# Shaping a minibinder against a bacterial HEAT repeat protein

The target was a HEAT repeat domain-containing protein from bacteria.

Target sequence: MNDKKDVLRPTIVMYVFVGLVGMWMGGCQTQEQKVETQEQKIKTQEQKIERLIKQLQDQNEGVRVNAARALGFIGEGAKAAVPTLMPLLKDQDKWVRFRAAGALGSIEEGAKDAVPALILLLQDQDDEGFVRSDAAEALGKIGTPEALKAVKEYQSRQ

Starting binder: DEVLDEEEKEFIEEIQKKYEKELKKVKKAEEKNKLTLKQLKKLIKKLRKEEGLSFSNAYDVILVYAPDNSKDFNKKMRKYLEDLVEKVLASM

Predicted structure:
């Protein structure tokens, strides 16, 4: 399921290779290229978020897991994903549920609309303990009065 | 895309450098099949308290640090580590 960590080793090699190419070209760059690079980063980030939102609906649970993880890493900047992340709290795959709850927590206050769904997940006795613990953490990070009350009640029953 | 972007990698690597000693102890214990739930829980708690990491991010820091050196052997160890992290997170 989590073979995606093996992808990082090729990325590390790519870092070294890109660094060598950058040395060959870096001495000629101007302020205009720095502005274009910054614009490309902004466009790439927006395109990344749009792509990840689409991937949240992929038929392959591994793709959905990775998309939710990546959106969670982006954090508050991924607020646009909240409406698509919320249904994943009921995904058939336990790792999708885990990463979706984590992503909503990392979006923090921007994920306040997800609080009722996270409370339902927290209260679902049939769900995995680690998924429910993650939902409790997400509610704590979102921090609305309703979320914090639910977390306190959950913790009192541990 | 299933590949972590440059910002994610840099973040994870920065944390891995800060906790290199702790991560090496976990890796050595994992390689010898002696990693305990207590050791893993202690590392996860430390990462979360000191760096403010979510459960999800603490999980990534640990699993990314243990790169696959052997296809067959590391699949079994990866699954074992995943099961341990599930148990630790469920207990927190």
């Amino acid at each position: 399921m989590n073979d995606k960590k093996d992808v990082l080793r090729p990325t590390i090699v790519m870092y070294v290779f890109v660094g060598l190419v950058g040395m060959w070209m870096g001495g000629c760059q101007t302020q205009e290229q720095k502005v274009e690079t910054q614009e490309q980063k902004i466009k790439t980030q927006e395109q990344k978020i749009e792509r990840l939102i689409k991937q949240l609906q992929d038929q392959n649970e591994g793709v959905r897991v990775n998309a939710a993880r990546a959106l969670g890493f982006i954090g508050e900047g991924a607020k646009a994903a909240v409406p698509t992340l919320m249904p994943l709290l009921k995904d058939q795959d336990k790792w999708v549920r885990f990463r979706a709850a984590g992503a909503l927590g990392s979006i923090e206050e921007g994920a306040k609309d997800a609080v009722p769904a996270l409370i339902l997940l927290l209260q679902d006795q049939d769900d995995e303990g680690f998924v429910r613990s993650d939902a409790a953490e997400a509610l704590g990070k979102i921090g609305t009065p309703e979320a914090l009350k639910a977390v306190k009640e959950y913790q009192s029953r541990q | 895309d299933e590949v972590l972007d440059e910002e994610e990698k840099e973040f994870i690597e920065e944390i891995q450098k800060k906790y290199e000693k702790e991560l090496k102890k976990v890796k050595k214990a994992e390689e010898k099949n002696k990693l305990t739930l207590k050791q893993l829980k202690k590392l996860i708690k430390k990462l979360r308290k000191e760096e403010g990491l979510s459960f999800s991010n603490a999980y990534d820091v640990i699993l990314v640090y243990a790169p696959d050196n052997s296809k067959d052997f590391n699949k079994k160890m990866r699954k074992y580590l995943e099961d341990l992290v599930e148990k630790v997170l469920a207990s927190m």

Every structure and binding outcome here is a computer prediction, and none was measured.

## Helix 4 and the margins of the interface

We began with L89W, in helix 4 of the binder. Leu89 rested against the target's Phe98, and its backbone hydrogen-bonded to the target's Ser133. Predicted affinity fell, and the variant could not be placed reliably on the target. Tryptophan may simply have been too bulky for the space. We kept the starting sequence as the working design.

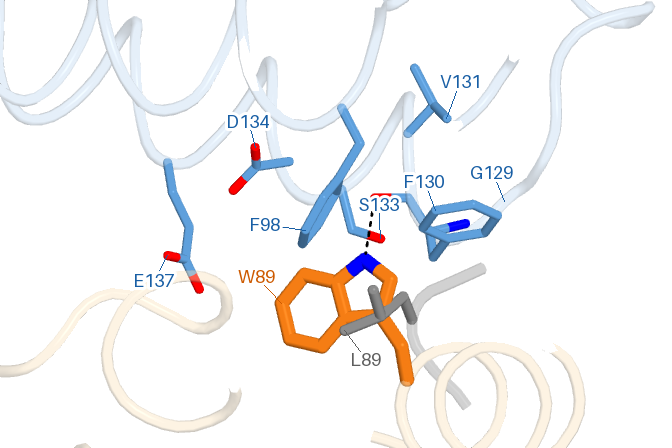
L89W near the target's Phe98, Phe130 and Ser133, with the old side chain gray, the new one orange and target residues blue. These views use one predicted model apiece and draw its polar contacts as dashes; some don't hold up in repeat predictions, and the text doesn't count them.

The second round tried L63F in helix 3, where the leucine had no lasting contact with the target. This variant was expected to be a weaker binder, and we set it aside. Again no dependable pose emerged, so the contacts offered no explanation.

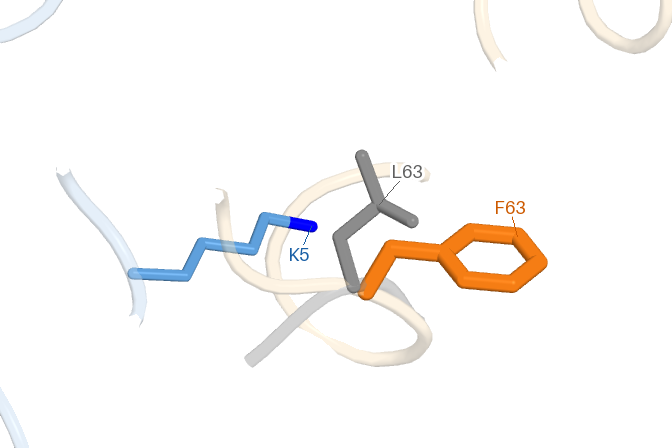
L63F overlaid on the earlier design's pose, with the target's Lys5.

Next came E6Q+S54D. Glu6, in helix 1, made no regular contact, while Ser54, in a binder loop, only grazed the target's Ser106, Glu137 and Lys141. Predicted affinity fell sharply, and both substitutions were dropped. An aspartate might have been repelled by Glu137, but with two changes and no trustworthy pose, that remained a guess.

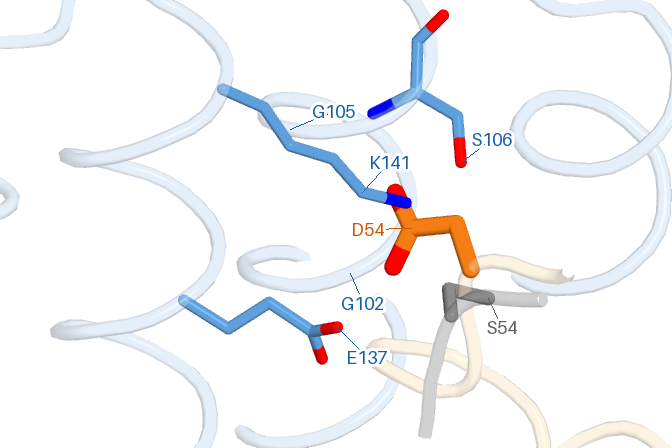
S54D overlaid on the earlier design's pose, near the target's Ser106, Glu137 and Lys141.

Round four made the substitution E30L, at a helix 1 position that lay clear of the target. Predicted affinity rose substantially, and this became the working design. Leu30 made no steady contact either, but the binder shifted, and the backbone of its Ala90 gained a hydrogen bond to the target's Ser133. The effect was presumably indirect, perhaps through how the binder's own helices sat together.

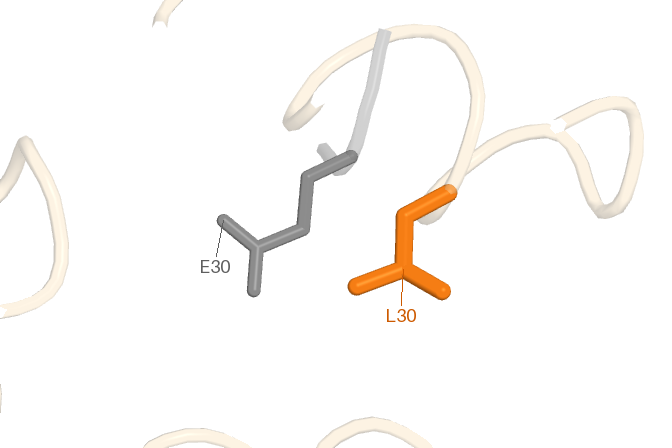
E30L, with no target residue near enough to be drawn.

We then returned to helix 4 with L89F, replacing the leucine that met the target's Phe98 and Ser133. The result was expected to be a stronger binder, and we carried it forward. Phe89 kept both contacts and also reached the target's Phe130, which the binder's Ala90 stopped touching. A phenyl ring plausibly filled this aromatic patch better than leucine, without the bulk of tryptophan.

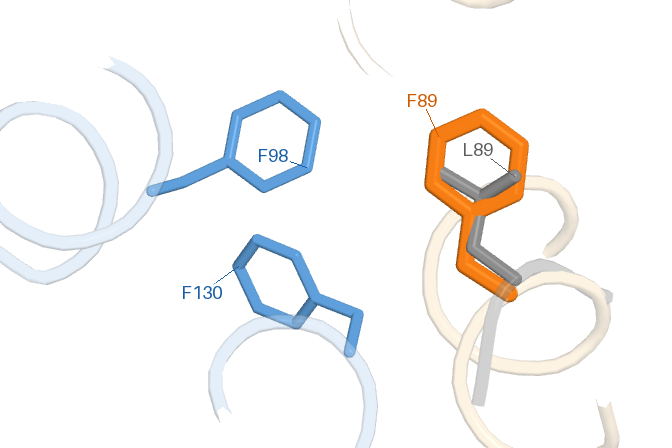
L89F beside the target's Phe98 and Phe130.

## Helix 3 and its neighbors

Round six tested S56H. The binder's Ser56 hydrogen-bonded to the target's Arg99 through both its backbone and its side chain. Predicted affinity went down, so the serine stayed. The histidine lay against the target's Phe98, Arg99 and Gly102, but the hydrogen bonds were gone and the pose had moved. In these surroundings, extra surface contact apparently did not repay the lost polar bonds.

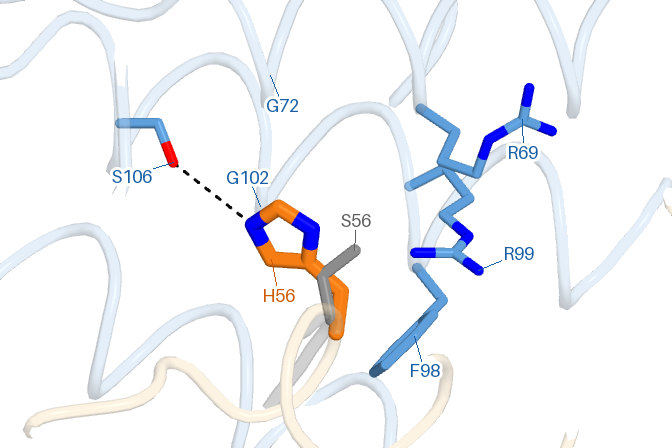
S56H among the target's Phe98, Arg99 and Gly102.

The next round combined E10K+E86W+F89L. Glu10, in helix 1, was away from the target. Glu86, in helix 4, formed a salt bridge with the target's Lys94 and touched Trp95 and Phe130, though it sat near the like-charged Glu128. Phe89 contacted the target's Phe98, Phe130 and Ser133. This variant was expected to be a much weaker binder and was discarded.

Lys10 stayed out of contact. Trp86 retained the aromatic partners but could not form the salt bridge, and Leu89 no longer reached Phe130. Undoing L89F probably cost something, and the missing charge pair may have added to it.

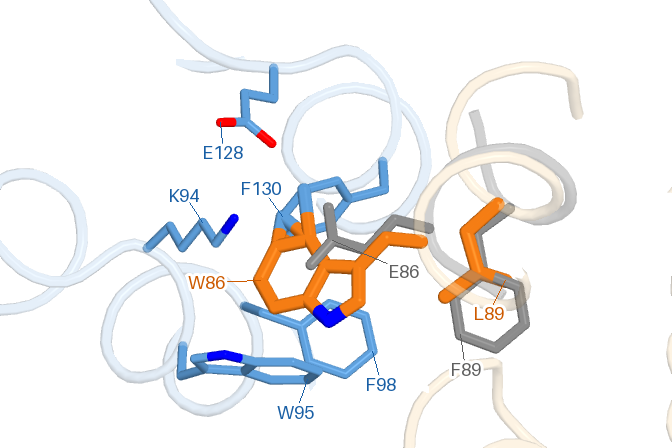
E86W+F89L with the target's Lys94, Trp95, Phe98 and Phe130.

Round eight brought K27A+F55K+S56H. Lys27, in helix 1, had no stable partner on the target. Phe55 leaned on the target's Phe98, Ser133, Asp134 and Glu137, with a backbone hydrogen bond to Glu137, and Ser56 was bonded to Arg99. Predicted affinity rose, and all three substitutions entered the working design.

Ala27 remained off the interface. Lys55 formed a salt bridge with Glu137 and a hydrogen bond to Ser133. His56 nestled against Phe98, Arg99, Gly102 and Asp134, this time hydrogen-bonding to Arg99 and Asp134. Notice that the same histidine had lowered predicted affinity on its own. Perhaps removing the neighboring ring gave it room, while lysine suited the acidic surface, although no single substitution could be credited.

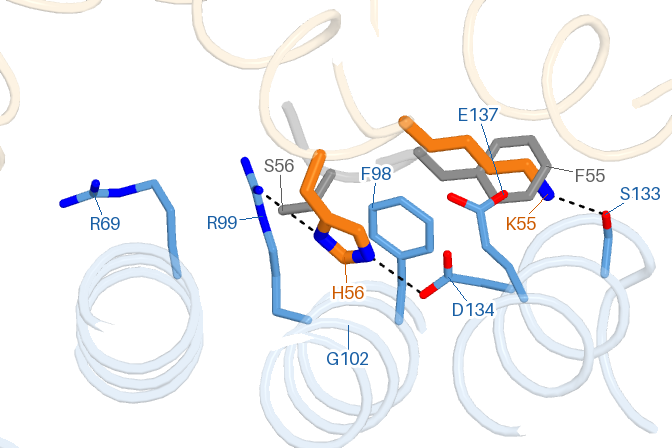
F55K+S56H facing the target's Arg99, Ser133, Asp134 and Glu137.

We stayed on helix 3 for K55F+H56A+Y59F. Lys55 and His56 held the polar network just described, and Tyr59 lay on the target's Trp95. A steep fall in predicted affinity followed, and the working design stood. Phe55 kept only a backbone hydrogen bond to Glu137. Ala56 touched Phe98 and bonded to Arg99 through its backbone, while Phe59 still met Trp95. The lost side-chain bonds to the acidic patch seemed the likeliest cause, though the substitutions were not separated.

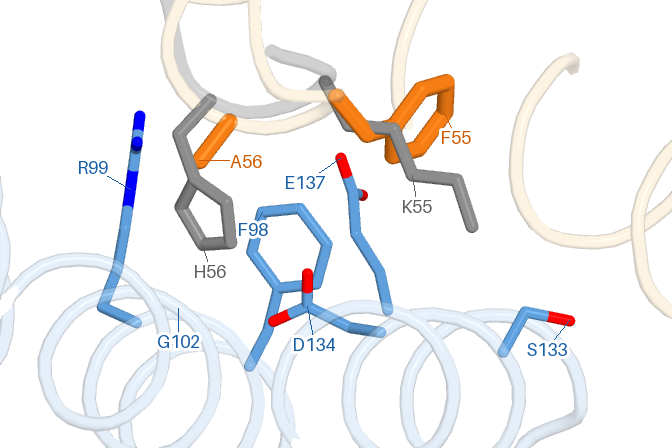
K55F+H56A near the target's Arg99, Asp134 and Glu137.

Round ten changed only the binder's tyrosine against the target's Trp95, with Y59E. The variant was expected to bind far more weakly, so we kept Tyr59. The glutamate did make a salt bridge with the target's Arg99, but the pose shifted, and both position 59 and the binder's Glu82 lost touch with Trp95. Covering that broad indole ring seemed to matter more than adding a charge pair.

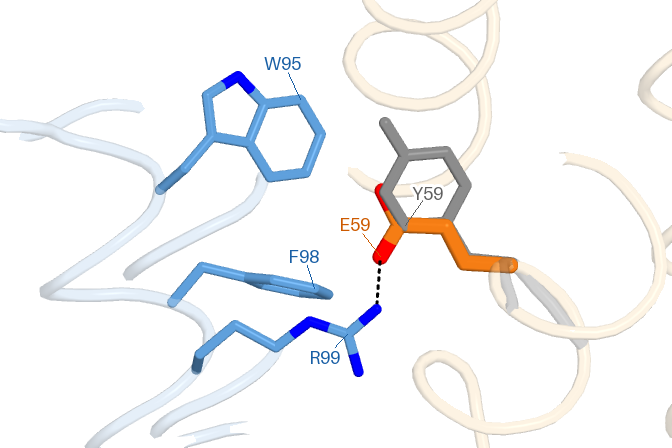
Y59E with the target's Trp95, Phe98 and Arg99.

## The N-terminal loop and the helix 3 face

Then came L4F+P67K. Leu4, in the binder's N-terminal loop, by now only brushed the target's Arg69, and Pro67, in helix 3, made no consistent contact. Predicted affinity increased, and we adopted the pair. Phe4 settled against Arg69, Lys67 stayed clear of the target, and the binder's Glu86 gained a hydrogen bond to the target's Trp95. Aromatic rings pair well with arginine, but replacing a helical proline could also have helped the fold, so the credit could not be divided.

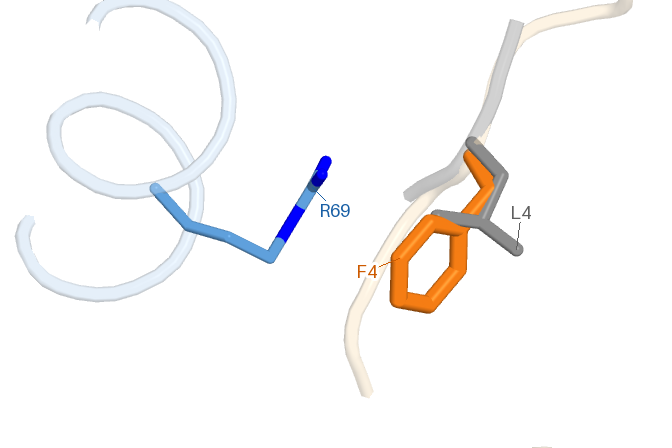
L4F beside the target's Arg69.

Round twelve tried Y59W, again at the tyrosine resting on the target's Trp95. Predicted affinity was essentially unchanged, and the tyrosine was retained. Trp59 made the same contact, and the binder's Val85 also reached Trp95. A backbone hydrogen bond to the target's Asn66 passed from the binder's Val3 to its Asp1. Either large ring seemed able to do the job.

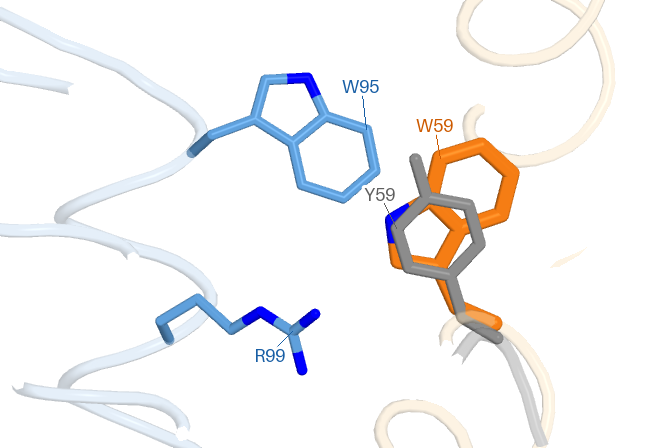
Y59W next to the target's Trp95 and Arg99.

With E2A we altered a loop glutamate that only skimmed the target's Asn66 and Arg69. The variant was expected to bind about as well, and we did not take it up. Alanine skimmed the same residues, suggesting that this side chain contributed little.

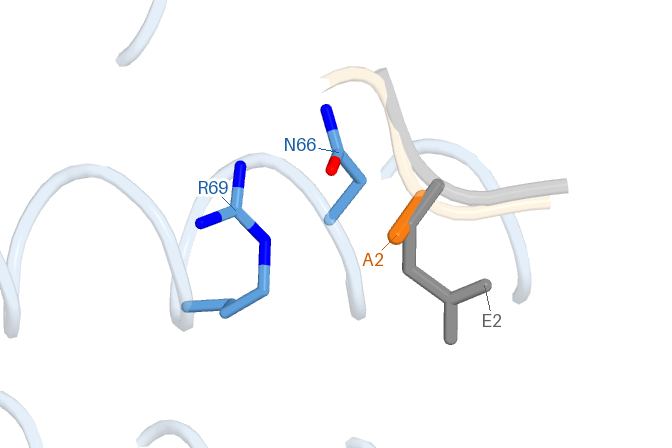
E2A near the target's Asn66 and Arg69.

The following round paired E2D+K55R. Glu2 had those same glancing contacts, while Lys55 bonded to the target's Ser133 and Glu137. Predicted affinity held level, leaving the working design as it was. Asp2 only grazed Asn66, and Arg55 preserved both the hydrogen bond and the salt bridge. Either long, positive side chain appeared to serve at position 55.

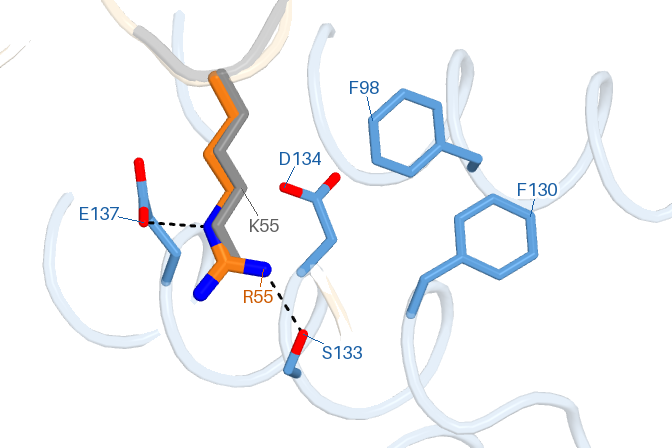
K55R with the target's Ser133, Asp134 and Glu137.

## Charge pairs and aromatic contacts across the helices

Round fifteen introduced Y59V+D60Q+E82I. The binder's Tyr59 and Glu82 both lay against the target's Trp95, while Asp60 touched Arg69 and formed a salt bridge with Arg99. Predicted affinity declined, and none of the three was kept. Val59 scarcely reached Trp95 or Arg99, although Ile82 maintained its Trp95 contact. Gln60 touched both arginines but offered Arg99 a neutral hydrogen bond in place of the salt bridge. Losing the ring, the charge or both could have been responsible.

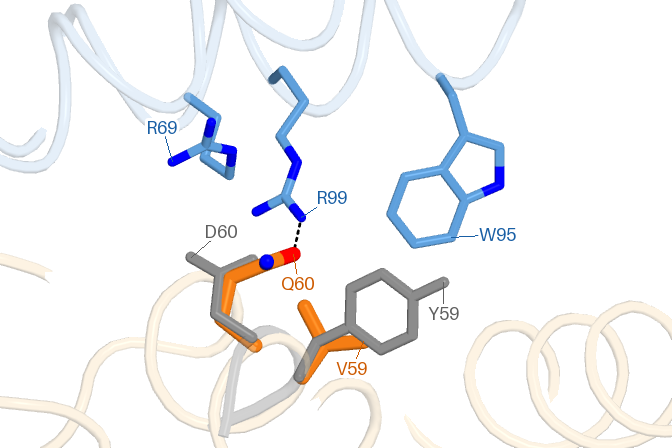
Y59V+D60Q with the target's Arg69, Trp95 and Arg99.

Next was R48Y+D60S+F89N. The binder's Arg48, in helix 2, was salt-bridged to the target's Glu137, and Asp60 to Arg99. Phe89 sat against the target's Phe98, with its backbone bonded to Ser133. This combination was expected to be a far weaker binder, and we left it behind.

Tyr48 lost contact, Ser60 only hydrogen-bonded to Arg99, and the binder's His56 let go of that arginine. Asn89 left Phe98 and found hydrogen bonds to the target's Asp134 and the backbone of Phe130. The new polar contacts apparently could not replace the original salt bridges and aromatic packing.

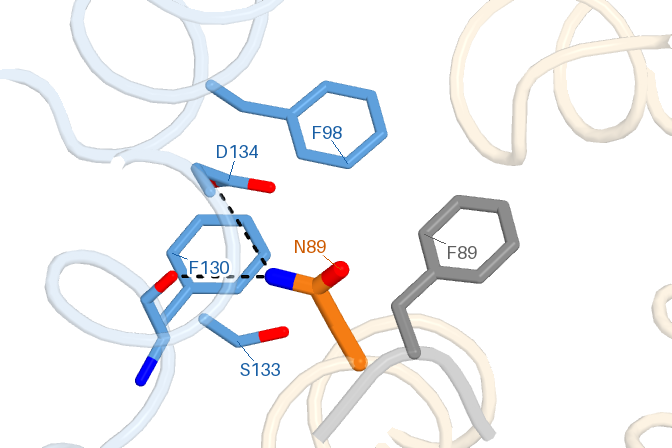
F89N among the target's Phe98, Phe130, Ser133 and Asp134.

Round seventeen tested E7K+F11M+A90R. In helix 1, Glu7 lay at the fringe of the target's Phe73 and Phe11 pressed against it. Ala90, in helix 4, fitted against the target's Gly129 and Phe130. Predicted affinity dropped steeply, and the substitutions were rejected.

Lys7 remained marginal and Met11 still touched Phe73. Arg90 met Glu128 and Phe130 but left Gly129. Elsewhere, the binder's His56 and Glu86 lost their hydrogen bonds to Arg99 and Trp95, respectively. Arginine may have crowded a snug site, or methionine may have been a poorer partner for Phe73.

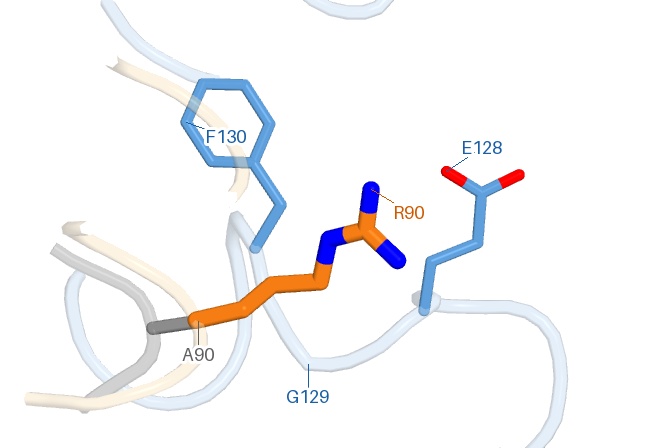
A90R beside the target's Glu128, Gly129 and Phe130.

## What this target wants from a binder

The best design overall was the one from round eleven, carrying L4F+K27A+E30L+F55K+S56H+P67K+L89F. Its interface was modelled with confidence, and it was expected to be a much stronger binder than the starting sequence.

Final binder: DEVFDEEEKEFIEEIQKKYEKELKKVAKALEKNKLTLKQLKKLIKKLRKEEGLSKHNAYDVILVYAKDNSKDFNKKMRKYLEDLVEKVFASM

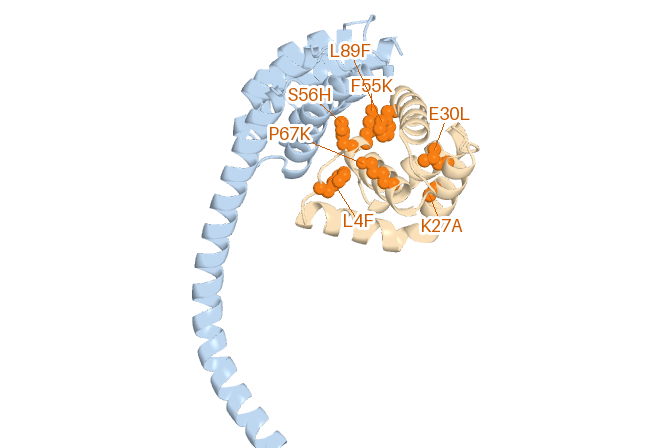
The whole final complex, with the target pale blue, the binder pale orange and the side chains that differ from the start as orange spheres.

The predictions favored aromatic side chains opposite the target's exposed rings. That meant tyrosine or tryptophan at binder position 59 against Trp95, and phenylalanine at 89 against Phe98. The binder's Phe11 on Phe73, Phe4 on Arg69 and small Ala90 against Gly129 completed this packing, though none was tested alone.

Around those rings, the favored designs matched the target's charges. Lysine or arginine at binder position 55, together with Arg48, faced Glu137. His56 linked the target's Arg99 and Asp134, but was favored only alongside F55K and K27A. The binder's Asp5, Glu8, Asp60 and Glu86 paired with the target's Lys48, Arg69, Arg99 and Lys94, respectively. Away from the interface, leucine was strongly preferred to glutamate at binder position 30, while position 2 tolerated change.

The predictions argued against tryptophan at 89, phenylalanine at 63 and glutamate at 59. They also disfavored combinations that stripped away established salt bridges or aromatic contacts, even when new hydrogen bonds appeared in their place.